# Fitting a nanobody to the acetylase RimI

How does a binder grip a surface where aromatic rings lie among acidic and basic side chains? It must cover the rings without burying a charge that has no partner. The target here is ribosomal protein S18 acetylase RimI from Bacillales, and the binder is a nanobody.

Target sequence: MIEVKRGLPEHVERISKVCIEGRQAAIGHIKSPENLRRYNKIFYNYDRIHRELDEANGWDGYFVALDNGQVVGAIGGGMIDKDKSEVYVLYLDPKRRREGIGTRLLNHLTDIQRNKGAKEQWVSVLKGNDKGIPFYEAKGFHFVREKDAYGNIEGEDYISLRYRREI

Starting nanobody: QVQLVESGGGLVQPGGSLRLSCAASGSGGFIIGMGWYRQAPGEQRESVASMEWFGRTEYADSVKGRFTISRDNAKNTVALQMNSLKPEDTAVYYCHAIGRLSDDGEHYWGQGTQVTVSS

Folding the sequences together gives this model.
Amino acid sequence: MIEVKRGLPEHVERISKVCIEGRQAAIGHIKSPENLRRYNKIFYNYDRIHRELDEANGWDGYFVALDNGQVVGAIGGGMIDKDKSEVYVLYLDPKRRREGIGTRLLNHLTDIQRNKGAKEQWVSVLKGNDKGIPFYEAKGFHFVREKDAYGNIEGEDYISLRYRREI
Amino acid sequence: QVQLVESGGGLVQPGGSLRLSCAASGSGGFIIGMGWYRQAPGEQRESVASMEWFGRTEYADSVKGRFTISRDNAKNTVALQMNSLKPEDTAVYYCHAIGRLSDDGEHYWGQGTQVTVSS
Repeated sequence: MIEVKRGLPEHVERISKVCIEGRQAAIGHIKSPENLRRYNKIFYNYDRIHRELDEANGWDGYFVALDNGQVVGAIGGGMIDKDKSEVYVLYLDPKRRREGIGTRLLNHLTDIQRNKGAKEQWVSVLKGNDKGIPFYEAKGFHFVREKDAYGNIEGEDYISLRYRREI
Repeated sequence: QVQLVESGGGLVQPGGSLRLSCAASGSGGFIIGMGWYRQAPGEQRESVASMEWFGRTEYADSVKGRFTISRDNAKNTVALQMNSLKPEDTAVYYCHAIGRLSDDGEHYWGQGTQVTVSS
């Protein structure tokens, strides 16, 4: 039975693992191993995830999908304006895709953001992410524009795609 | 869009002090860290000091013990207290912030403020 709820301290290690492995599955064919390691070290270390369990300005917390108590997916987002929100993190155990887990996580976060006044929801998806782009398009997200990816260093020209939907 | 505005730069003698300040404004989402970089003429931009949103700090070895990063949560500002300044600290100092995005993050940069340490 799948349950979606706010992440707790005992989930931190599994949130980290799911996000790192989910990123590898989604964008490992695009980003270099060195780029992936830099990002993972900054954003998915245990101390940071532990701190991000709680709400902060512009951050709703981490939420998890549990299958009999085991974390199989994680989502996080936040308000970016008085009526706009963002999905910052959405990753699943790569072996658990196409079971509706991503939709369950997204719906949970969306309800929270709607209750905070969000009228539109945004996400950035790396150009070439052939798992993430179809998922978000199926949920009614539409392309808005390209932007340079955050982690670009000399010799890198990765592109992020900005998508949005009304909620 | 986050906008970062620096202030507090200037000319100071060796051994002196300056306090830089940076205010973040605008719609910007989740800022997960702020800090200071500097760039001297003809050199690459280097990290000086950083602070995660929950308070953990890091410093370049060249400034440890002399520089202190701090923040005012109520005013969404970060400051850099620079003591015992040396000529090699002369540079343009840039406020930097990291915003979170799915699959990626986002860098925000200020326009820079000049710090000059000379006799």

Every structure and outcome here is computed, and none has been confirmed by experiment. Numbering runs sequentially along each chain, without an antibody scheme. Each round makes replacements in the working design, the best binder so far. This begins as the starting nanobody, which has no reliably modelled position on the target.

## Across the three binding loops

Q: Are G29V and I98A predicted to be harmful or helpful to the complex?

A: Harmful. Valine restricts the CDR1 backbone, while alanine removes hydrophobic bulk from CDR3. Neither design has a dependable pose, so contacts cannot explain the loss.

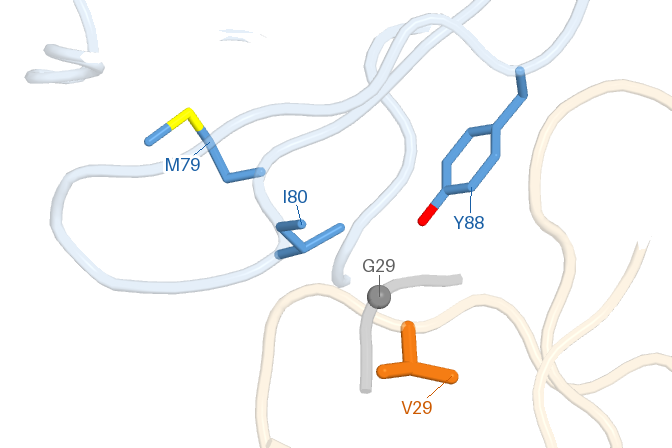
G29V near target M79, I80 and Y88, with the old side chain gray, the new one orange and target residues blue. The close-ups each come from a single predicted structure, whose polar contacts are dashed; a bond that most other predictions lack is treated as absent in the text.

Q: Would G29S and D104N be expected to make the binder better?

A: Probably not; it looks worse. CDR1 gains a hydroxyl and CDR3 loses a negative charge, with the placement still uncertain.

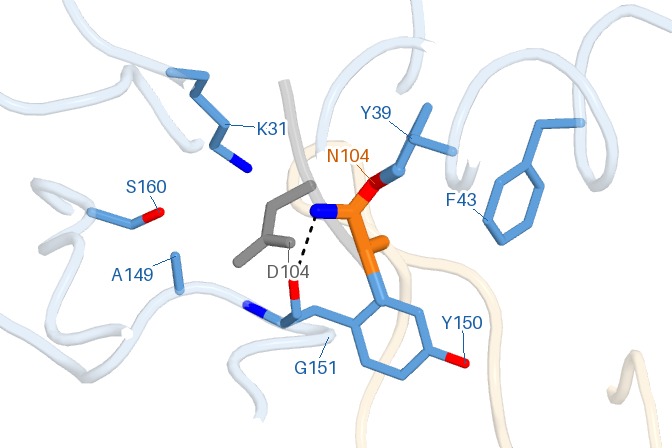
D104N with target Y39, F43, Y150 and S160.

Q: How does predicted binding shift, if at all, with F30N and D104N?

A: It shifts downward. The same charge is removed, now along with a CDR1 aromatic ring, and no clear interface emerges to show which matters.

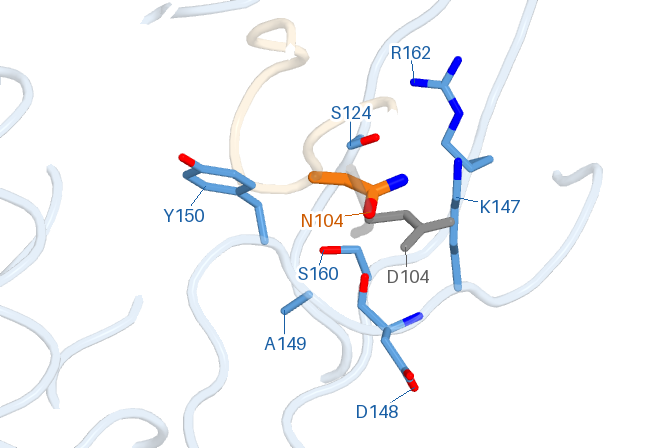
D104N near target K147, Y150 and S160, with the old binder overlaid on the new pose.

Q: Do R100W and E106W damage the modelled interface?

A: Yes, binding likely suffers. Two charged CDR3 residues become large rings, but the extra hydrophobic surface yields no settled pose.

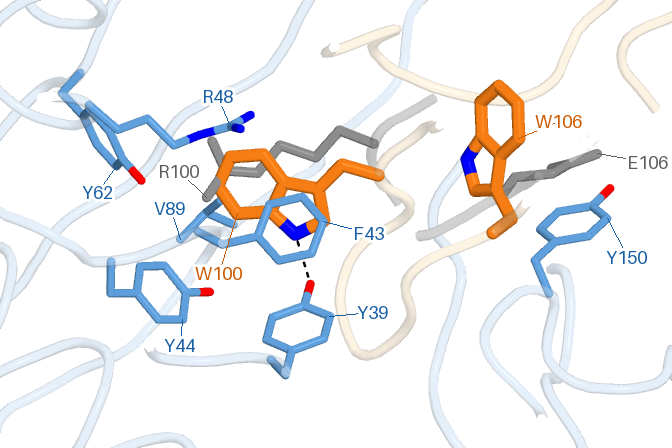
R100W and E106W with target Y39, F43, R48 and Y150.

Q: Do S102L and D103R come out as harmful or helpful in the prediction?

A: Harmful. They add bulk and reverse a charge in CDR3. The pose remains too uncertain to assign a cause.

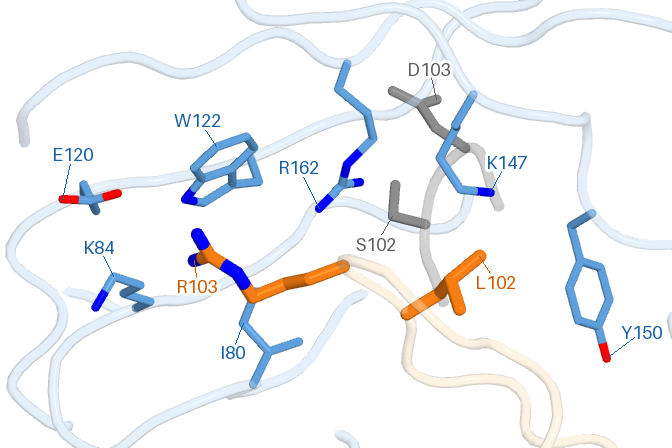
S102L and D103R near target W122, K147 and Y150, with the old binder overlaid on the new pose.

Q: Would G29D and D104L improve predicted binding?

A: Probably not; it looks worse. An acid appears in CDR1 and another leaves CDR3, without anchoring the nanobody.

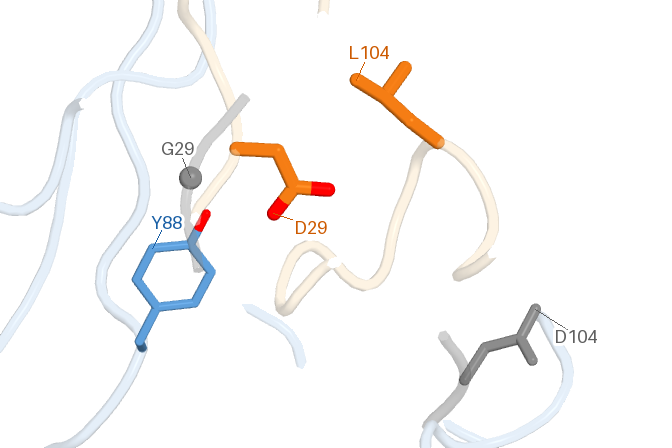
G29D and D104L with target Y88, the old binder overlaid on the new pose.

Q: Which way, if any, does modelled binding move with G29W and F54R?

A: Downward. CDR1 gains a ring and CDR2 trades one for a positive charge, again with no trustworthy contacts. The starting nanobody remains the working design.

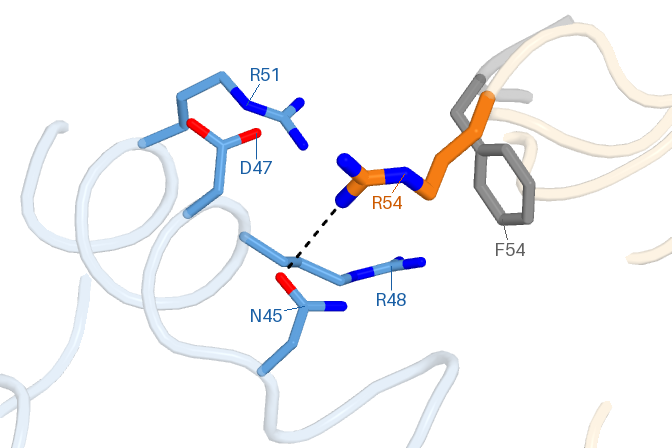
F54R near target D47, R48 and R51, with the old binder overlaid on the new pose.

## In and around CDR3

Q: Are G105A and H107D expected to damage the interface?

A: No, they likely benefit binding, and both are carried forward. A definite pose appears, with binder A105 resting against target Y150 and binder D107 just brushing it. Alanine may steady the loop while offering the ring a methyl group, though the two replacements are not tested separately.

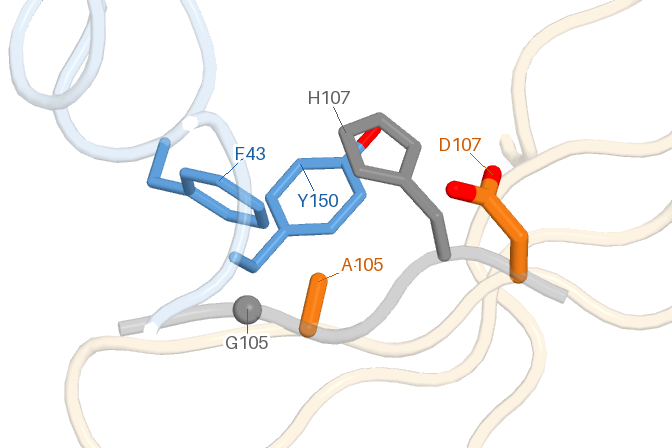
G105A and H107D with target F43 and Y150.

Q: Are G28E and D104H computed to harm or help the complex?

A: They harm it greatly, and the pose is lost. Binder G28 only grazes target I80, but binder D104 forms a salt bridge with target K147 and hydrogen bonds to target S160 and the Y150 backbone. Histidine cannot supply that negative charge, a plausible cause of the loss.

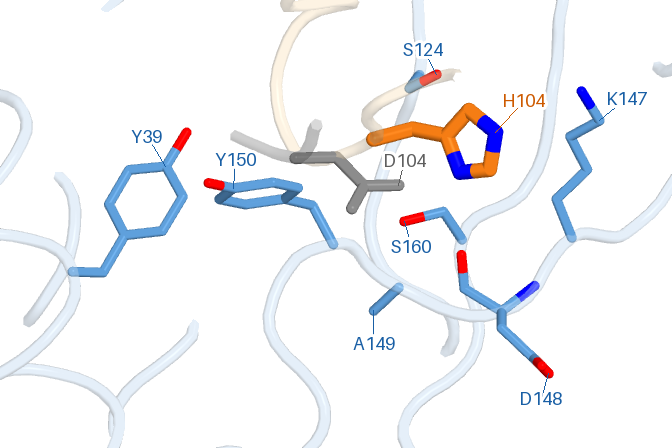
D104H with target Y39, K147, Y150 and S160.

Q: Would E52N and D103L make a better binder in the prediction?

A: Probably not; it looks far worse, with no dependable pose. Binder E52, in CDR2, has no steady partner at this stage, whereas binder D103 pairs with target R23. Leucine cannot form that salt bridge, which makes it the likelier culprit.

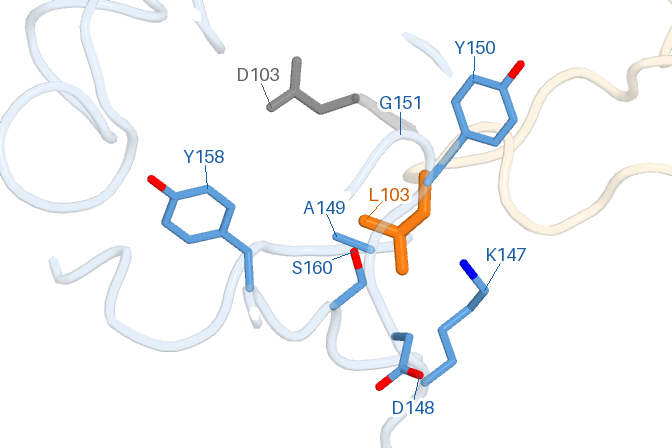
D103L near target K147, Y150 and S160, with the variant overlaid on the earlier design's pose.

Q: How does predicted binding respond to I98L and S102A?

A: It shifts sharply upward, and both join the working design. Binder L98 lies against target Y150, as isoleucine did. Binder A102 keeps the packing on target Y88 and S124 but gives up serine's hydrogen bond to the S124 backbone.

The new contacts arise in CDR2: binder E52 and R56 form salt bridges with target R48 and D47, respectively, and binder W53 meets target E52. Binder D104 stops packing against target Y150. The pair may let the whole nanobody seat better, but neither replacement can be credited alone.

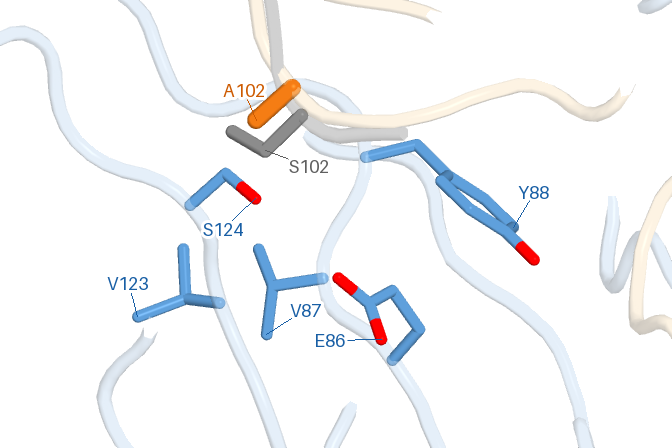
S102A with target E86, Y88 and S124.

## Side chains of CDR1 and CDR3

Q: Do G29Y and L101D damage the predicted interface?

A: Yes, binding likely suffers badly, and the pose dissolves. Binder G29 skims target M79, I80 and Y88, where a ring may not fit. Binder L101 packs on target K147 and hydrogen-bonds through its backbone to target Y39. Aspartate might seem to suit a lysine, but it sacrifices nonpolar packing.

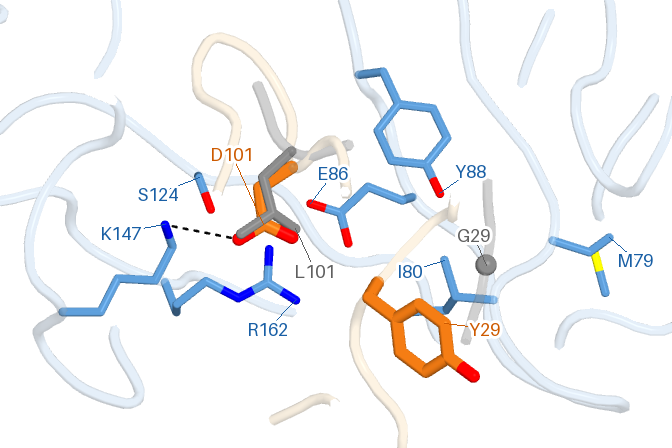
G29Y and L101D with target M79, I80, Y88 and K147.

Q: Are G29L and A105P modelled as harmful or helpful?

A: Very harmful, leaving no reliable placement. Leucine may crowd the space around binder G29. Binder A105 packs on target Y150 and makes a backbone hydrogen bond to target K147, which proline, stiff and lacking an amide hydrogen, could disrupt.

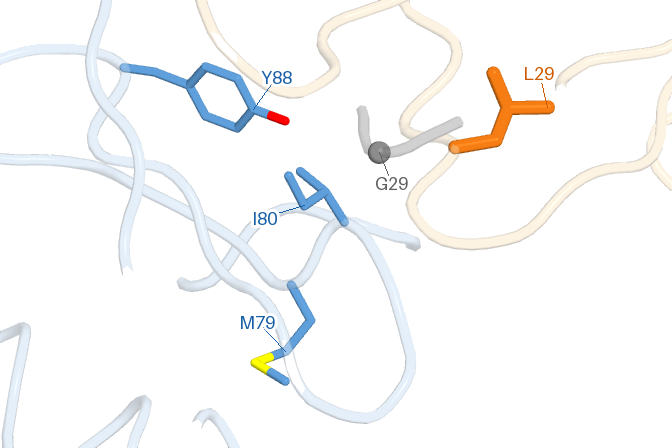
G29L near target M79, I80 and Y88, with the variant overlaid on the earlier design's pose.

Q: Would F30Y and R100S be expected to improve the binder?

A: Probably not; it looks far worse and loses its pose. Binder F30 nestles among target E52, G58, W59 and Y88, perhaps leaving no room for a hydroxyl. Binder R100 lies against target F43 and Y88 and forms a salt bridge with target E52. Serine has neither the reach nor the charge for that.

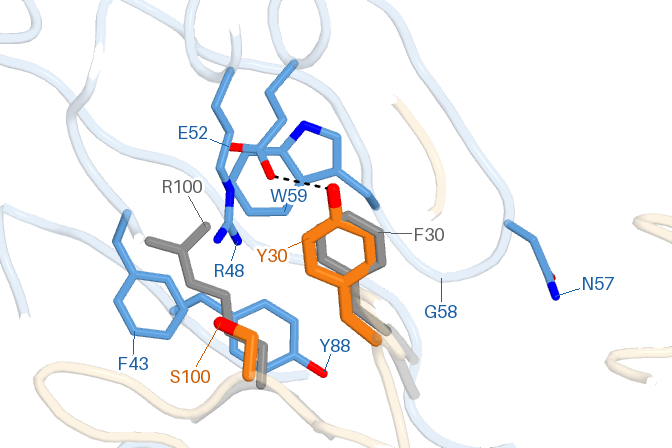
F30Y and R100S with target F43, E52, W59 and Y88.

Q: How does computed binding shift, if at all, with S27Y and G29A?

A: It shifts steeply downward, although a pose survives. Binder Y27 spreads across target I80, D81 and K82 but loses serine's hydrogen bond to D81. Binder A29 grazes only target I80 and Y88. Binder D104 regains its packing on target Y150, while binder W53 loses target R51, E52 and A56. Added bulk in CDR1 may lever CDR2 away.

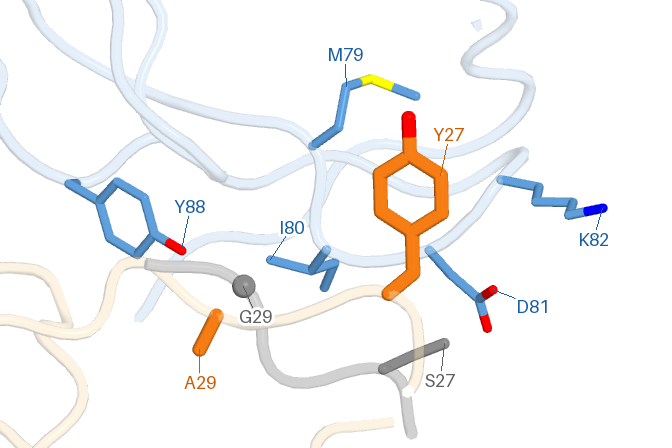
S27Y and G29A with target I80, D81, K82 and Y88.

Q: Are D103Y and D104V predicted to damage the interface?

A: Yes, binding likely suffers severely, and no clear pose remains. The binder's aspartates form salt bridges with target R23 and K147 and hydrogen bonds to target Y91 and S160. Removing both charges probably strips CDR3 of its polar anchors.

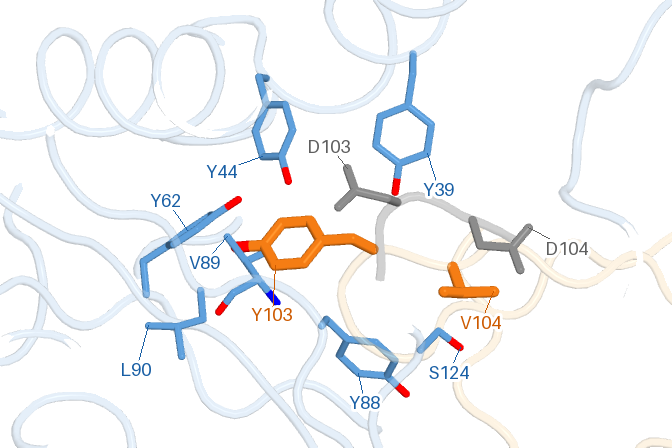
D103Y and D104V near target Y39, Y88 and S124, with the variant overlaid on the earlier design's pose.

Q: Do S27T and D103Y harm or help the modelled complex?

A: They harm it greatly, and the placement becomes uncertain. Threonine keeps a hydroxyl that could still reach target D81, while tyrosine cannot replace binder D103's salt bridge with target R23. Suspicion falls on D103Y, though it is never tested alone.

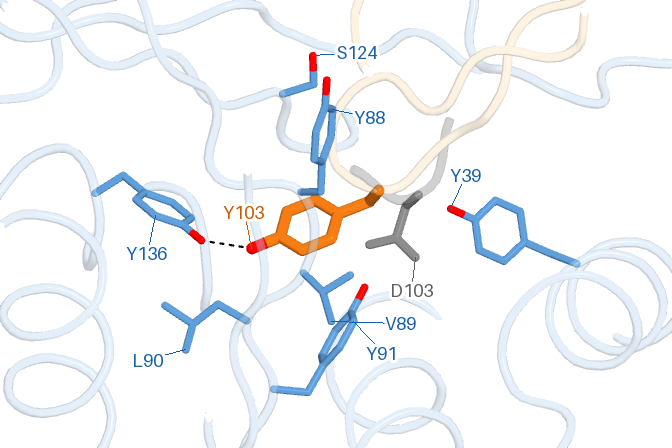
D103Y with target Y39, Y88 and Y91.

Q: Would I32V and G33L make the binder better, as predicted?

A: Probably, yes, and both are kept. Binder V32 packs on target F43 as isoleucine did, and binder position 33 has no steady target contact before or after. The contacts do not explain the gain; leucine may support the binder's own loops.

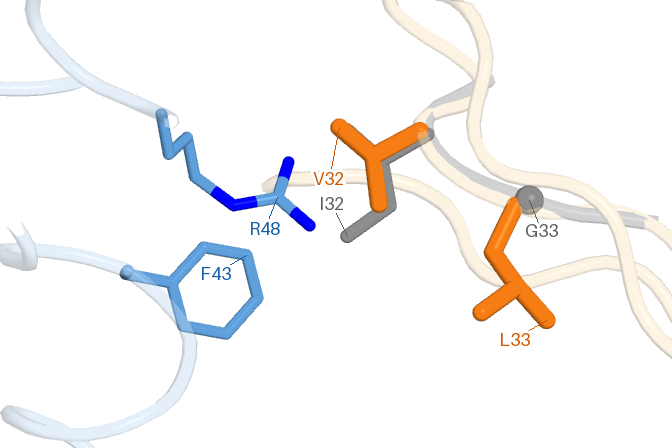
I32V and G33L with target F43 and R48.

## What this target wants

The best design carries I32V, G33L, I98L, S102A, G105A and H107D. It is predicted to bind far better than the start, with a confidently modelled interface.

Its sequence: QVQLVESGGGLVQPGGSLRLSCAASGSGGFIVLMGWYRQAPGEQRESVASMEWFGRTEYADSVKGRFTISRDNAKNTVALQMNSLKPEDTAVYYCHALGRLADDAEDYWGQGTQVTVSS

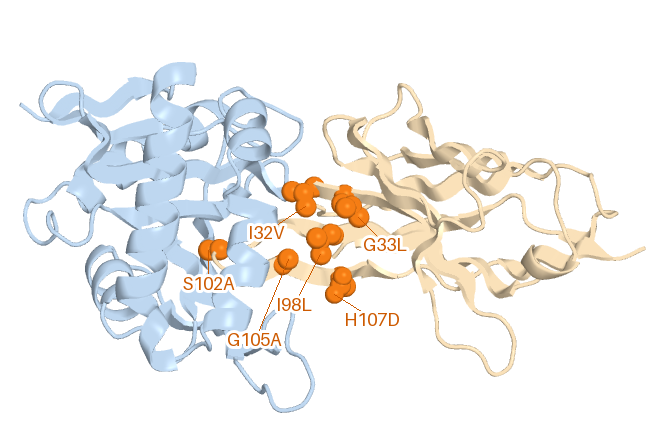
The whole final complex, with the target pale blue, the binder pale orange and side chains that differ from the start as orange spheres.

The predictions favor a CDR3 with matched charges: binder D103 and D104 facing target R23 and K147, and binder R100 facing target E52. Around them they favor modest nonpolar side chains, with binder L98 and A105 on target Y150, binder L101 on target K147 and binder A102 on target Y88. Binder D107 also rests against target Y150.

In CDR1 they favor a small hydrogen-bonding residue at 27, glycine at 29, phenylalanine at 30, and valine at 32 paired with leucine at 33. In CDR2, binder E52 and R56 complement target R48 and D47, while the rings of binder W53 and F54 cover target R51.

Replacements always come in pairs, so individual effects remain inferences. Still, the predictions argue against enlarging binder G29, putting proline at 105, or removing the charge at 100, 103 or 104.